The site on the sulfur acceptor protein CsdE mixes aliphatic helix surfaces and proline-rich loops with charged side chains. A binder must cover the nonpolar surface while offering partners to any charges it removes from water. Binding effects and structures here are computational predictions, with no experimental measurements behind them.

Target sequence: MPAALDELVEELRDADRQERIELLIDLANDLPPLPDRLSHHKDEAHRVPECQSPVFLFLEREGPKVRIFAEVPPEAPTVRGFVCLLVQGLDGATAAEILDVPNDLIQRTGMAELLGMQRASGLAGVLRRLKLMVARAESDDPASN

Starting antibody Fv: VH: QVQLQESGPGLVKPSETLSLTCTVSGFSVRDADWHWVRQAPGKGLEWLGVILVGGKTIYNTPFTSRLTISVDTSKNQFSLKLSSVTAADTAVYYCARISDSGFAHWGQGTLVTVSS VL: EIVLTQSPDFQSVTPKEKVTITCRASQSVEKYLHWYQQKPDQSPKLLIKHASQSVSGIPSRFSGSGSGTDFTLTINSLEAEDAATYYCQQAQKLPFTFGQGTKLEIK

Numbering is sequential along each chain. Binder residues are marked HC (heavy chain) or LC (light chain), and unmarked residues belong to CsdE.

In the starting design, the first lead, HC L52, HC V53 and HC K56 lie against the helical part of the site. HC D33 pairs with R119, and HC K56 with E22. LC Y32 covers P73 and P74, while both chains surround E75.

## Round 1: HC D33N

When HC D33N is introduced into the current lead, predicted binding is greatly weakened. The aspartate forms a salt bridge with R119, and the variant cannot be placed reliably on the target. Asparagine is similar in size but neutral, which suggests that the charge matters in this design.

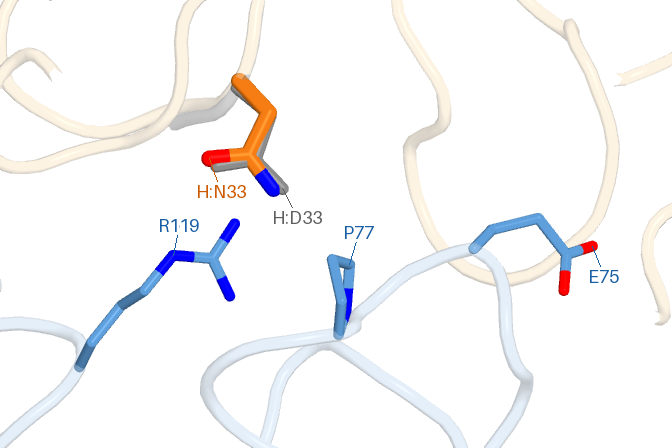
HC D33N is shown with E75, P77 and R119, with the old side chain gray, the new one orange and target residues blue. Each close-up shows one of several predicted models, with close polar atoms joined by dashes; a bond that most other predictions lack is treated as absent in the text.

## Round 2: HC L52R

Judged against the current lead, the HC L52R variant's modelled hold on the target is far looser. Leucine rests on I25 and P77, whereas arginine yields no dependable model of the complex. A long, charged side chain probably suits this nonpolar patch poorly.

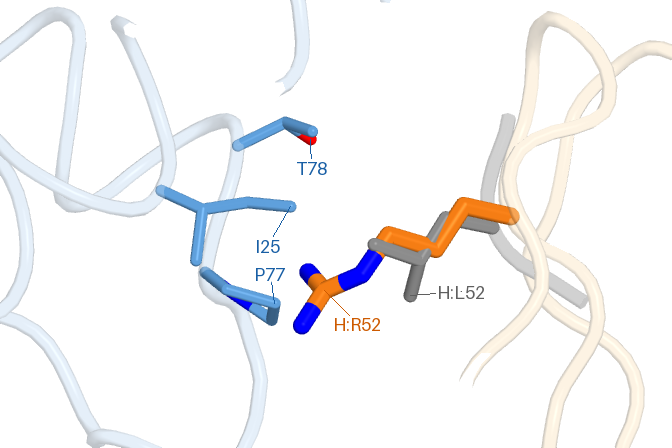
HC L52R is overlaid on the earlier design's pose beside I25, P77 and T78.

## Round 3: LC Y32E

LC Y32E appears highly detrimental to predicted binding. Tyrosine lies against P73 and P74, and with glutamate the binding mode becomes uncertain. Prolines often stack well on aromatic rings, a surface that a carboxylate is unlikely to replace.

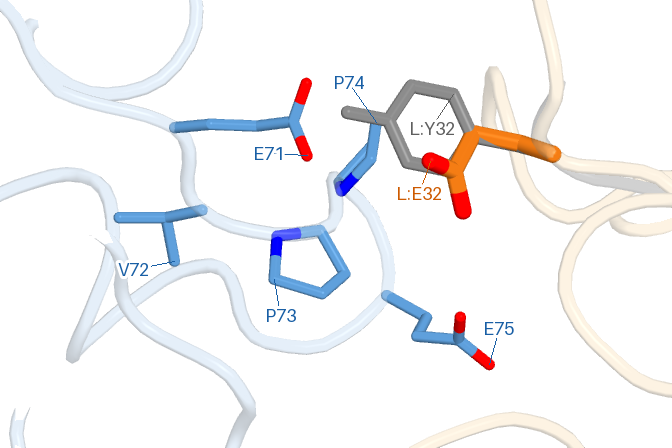
LC Y32E is superimposed on the earlier design's pose alongside target residues E71 to E75.

## Round 4: HC G54I

With HC G54I in the current lead, computed binding is greatly improved. Glycine only grazes L114, but isoleucine reaches I21, L24, I25, T78 and L114, apparently filling a vacant hydrophobic pocket.

Elsewhere, HC R30 and HC D31 gain hydrogen bonds to the backbones of L115 and R119, respectively, and HC V53 meets T78. HC L52 leaves I25, and HC D33 loses its salt bridge with R119, so that pairing seems dispensable in this arrangement. The variant becomes the current lead.

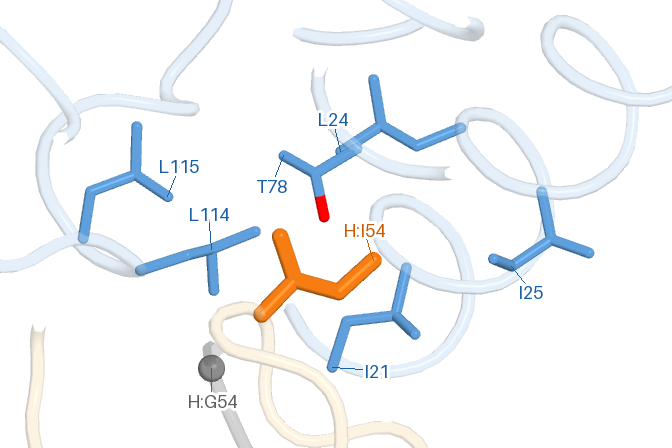
HC G54I is shown with I21, L24, I25, T78, L114 and L115.

## Round 5: HC K56Y

The HC K56Y variant is predicted to hold the target more loosely than the current lead does. Lysine touches I21 and pairs with E22. Tyrosine keeps I21 and adds I25 but gives up the salt bridge, and the extra nonpolar contact does not seem to repay that loss.

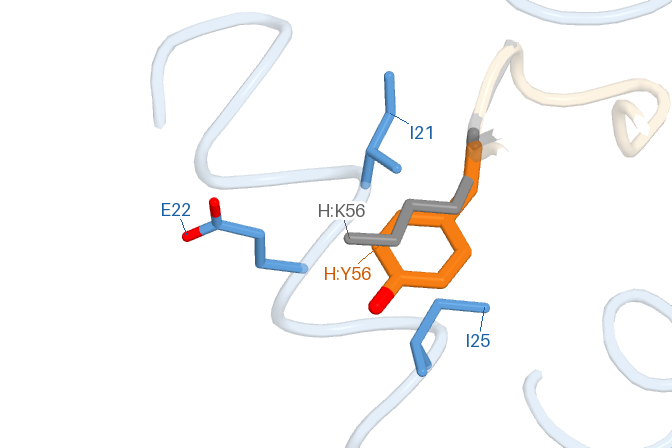
HC K56Y is drawn beside I21, E22 and I25.

## Round 6: LC L94F

LC L94F appears beneficial to modelled binding. Leucine at this CDR-L3 position makes no consistent contact with CsdE, while phenylalanine reaches P77. The larger, flat side chain plausibly closes a gap over the proline, and the mutation is carried forward.

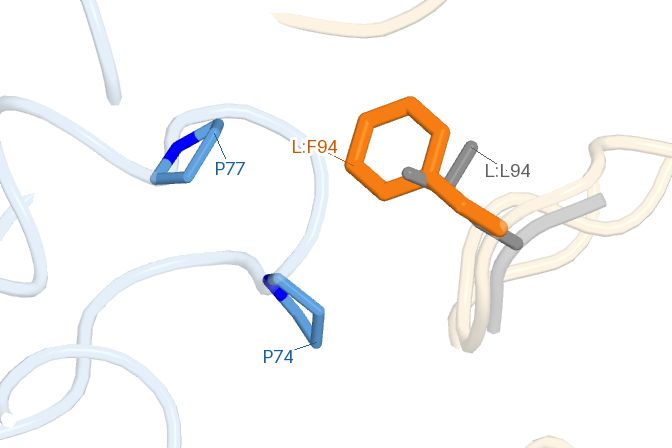
LC L94F is shown near P74 and P77.

## Round 7: LC Y32L

When LC Y32L enters the current lead, predicted binding is sharply weakened. Leucine contacts P74 and E75, giving up the tyrosine's contact with P73. E75 gains a hydrogen bond from HC S101 but loses one from the HC G102 backbone. LC K31 loses both a salt bridge with E71 and an unfavorable approach to K42. As with glutamate, the missing aromatic ring is a likely cause.

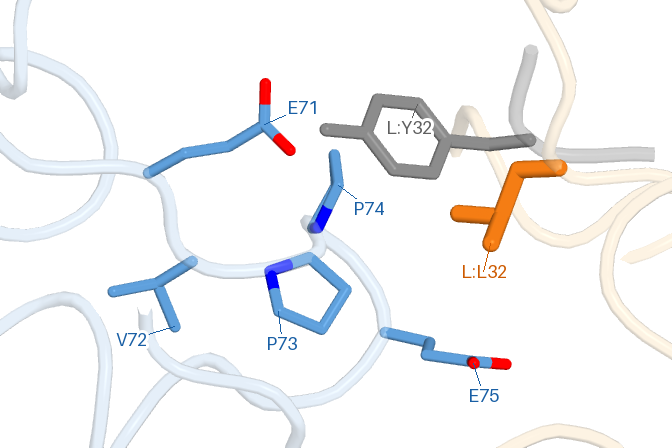
LC Y32L is drawn with target residues E71 to E75.

## Round 8: HC I98K

Relative to the current lead, the HC I98K variant's computed hold is looser. Both side chains lie against E75 from CDR-H3, and lysine forms no salt bridge despite the opposite charges. The contacts leave the result unexplained, though burying an unpaired amine may be costly.

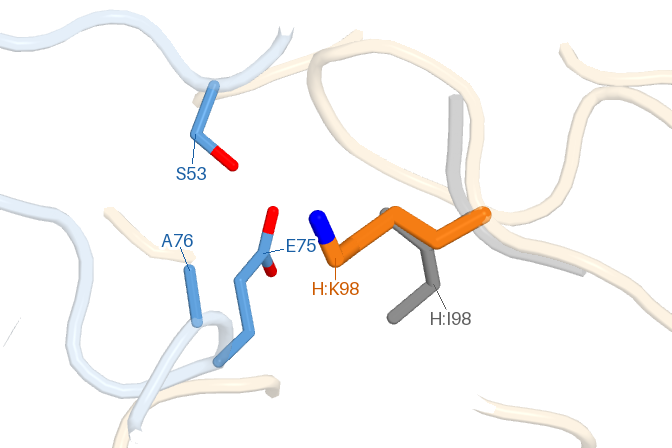
HC I98K is shown with S53, E75 and A76.

## Round 9: HC K56M

HC K56M appears strongly detrimental to predicted binding. Like tyrosine, methionine touches I21 and I25 and forfeits the salt bridge with E22, again pointing to a role for the positive charge. HC D31 also loses its hydrogen bond to the R119 backbone, which may contribute to the larger penalty.

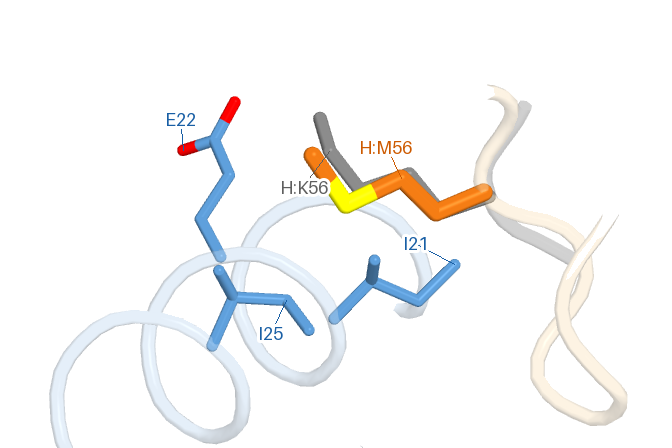
HC K56M is drawn next to I21, E22 and I25.

## Round 10: HC I54W

Introducing HC I54W into the current lead greatly weakens modelled binding. Tryptophan retains all of the isoleucine's partners and adds M111, while HC V53 loses contact with R119. The indole is probably too bulky for the pocket, so that touching more residues comes with a poorer fit.

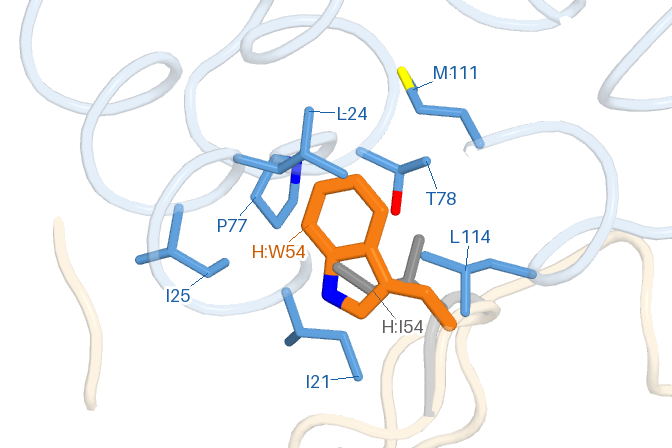
HC I54W is shown among I21, L24, I25, P77, T78, M111 and L114.

## Round 11: LC Y32F

Judged against the current lead, the LC Y32F variant's predicted hold is neither appreciably firmer nor looser. Phenylalanine preserves the contacts with P73 and P74 and adds E71, and HC K56 gains packing against E22. LC K31 loses the same interactions as in round 7, so those changes are unlikely to explain the leucine penalty. The ring seems to matter far more than the hydroxyl. The lead retains tyrosine.

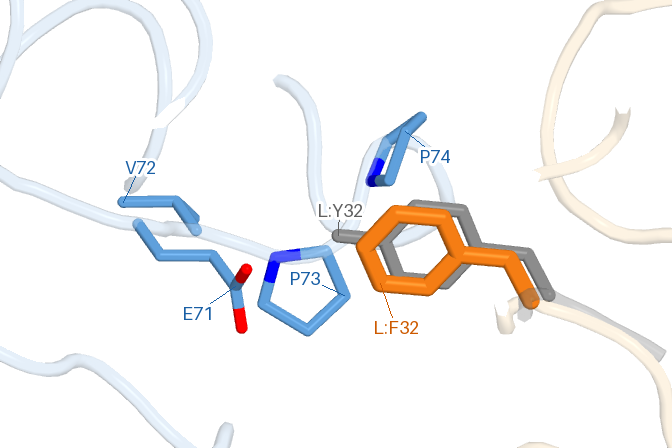
LC Y32F is drawn with E71, V72, P73 and P74.

## Round 12: HC S101Y

HC S101Y appears favorable for computed binding. Serine makes only glancing contact with P54 and E75, whereas tyrosine settles against P54 and P73, and neighboring HC D100 now meets P54. LC H50 loses P73, and LC K31 no longer engages E71 or crowds K42. Aromatic packing on proline again offers a plausible explanation, and the mutation joins the current lead.

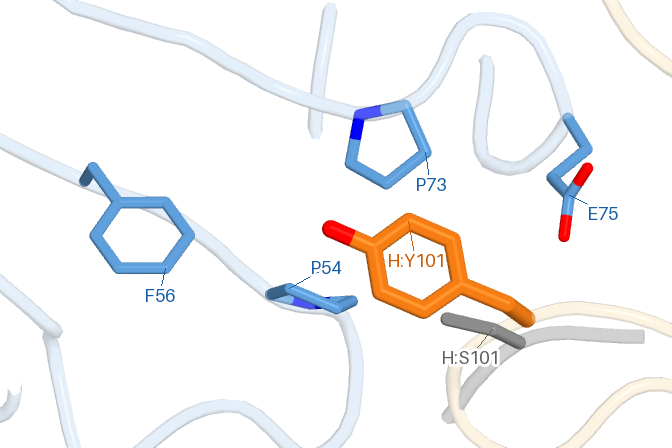
HC S101Y is shown with P54, F56, P73 and E75.

## Round 13: HC D100W

When HC D100W is added to the current lead, binding is predicted to be much weaker. Aspartate touches P54, and tryptophan spreads across R47, Q52, S53 and P54. HC R97 loses its hydrogen bond to Q52, although HC D31 gains one to the M117 backbone. The large ring may be covering polar groups without satisfying them.

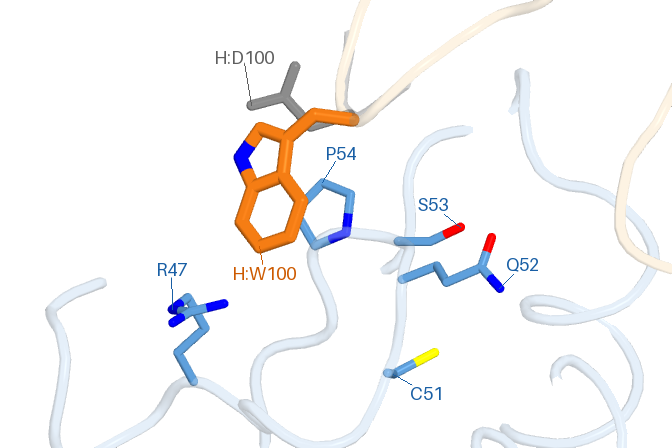
HC D100W is drawn beside R47, C51, Q52, S53 and P54.

## Round 14: HC D31K

Compared with the current lead, the HC D31K variant has a looser modelled hold. Aspartate lies against Q118 and hydrogen-bonds to the R119 backbone, while lysine has only a backbone hydrogen bond with R119. HC R30 also loses its hydrogen bond to L115 and its contact with G116, and HC V53 leaves L115. Reversing the charge near R119 may displace CDR-H1.

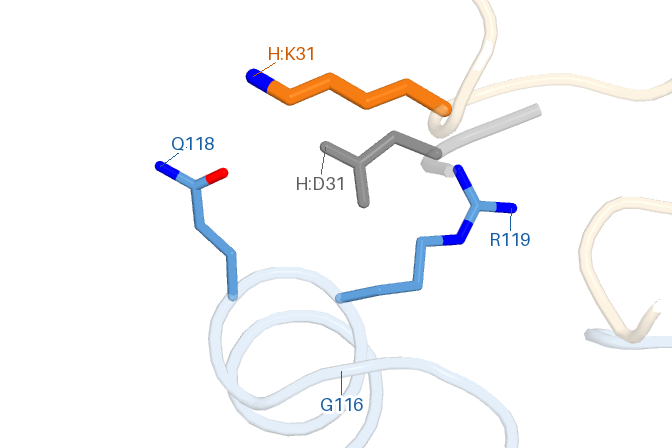
HC D31K is shown with G116, Q118 and R119.

## Final design and site preferences

The best design of the series combines HC G54I+S101Y with LC L94F. It is predicted to bind far better than the starting design, and its interface is modelled with confidence.

Final Fv: VH: QVQLQESGPGLVKPSETLSLTCTVSGFSVRDADWHWVRQAPGKGLEWLGVILVIGKTIYNTPFTSRLTISVDTSKNQFSLKLSSVTAADTAVYYCARISDYGFAHWGQGTLVTVSS VL: EIVLTQSPDFQSVTPKEKVTITCRASQSVEKYLHWYQQKPDQSPKLLIKHASQSVSGIPSRFSGSGSGTDFTLTINSLEAEDAATYYCQQAQKFPFTFGQGTKLEIK

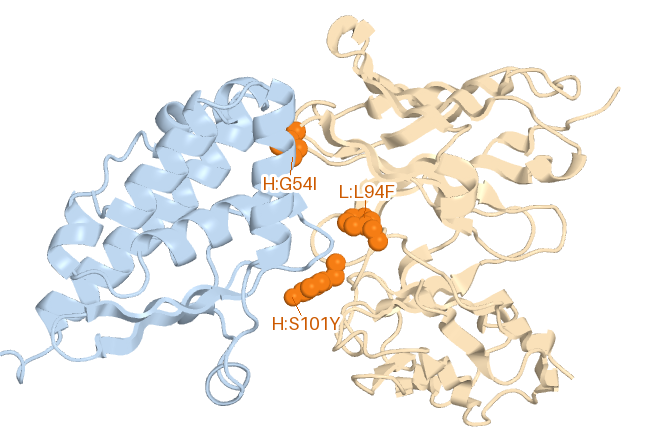
The final complex is shown with CsdE pale blue, the binder pale orange and the side chains that differ from the start as orange spheres.

The predictions favor aliphatic side chains of fitting size against the helices, with isoleucine at HC 54 in the pocket around I21, L24 and L114, and leucine at HC 52 on P77. They favor aromatic rings over the prolines at LC 32, LC 94 and HC 101. Among charged residues, they prefer lysine at HC 56 opposite E22 and aspartate at HC 31, as well as aspartate at HC 33, which is tested only in the starting design. The best model also keeps hydrogen bonds from LC H34 and the HC G102 backbone to E75, and from HC R97 to Q52, although these positions are not varied.

The predictions disfavor placing charge at the packing positions HC 52, HC 98 and LC 32, or replacing the LC 32 ring with leucine. They likewise argue against trading the E22 salt bridge for nonpolar contact, and against tryptophan at HC 54 or HC 100, where added bulk appears to disturb neighboring interactions.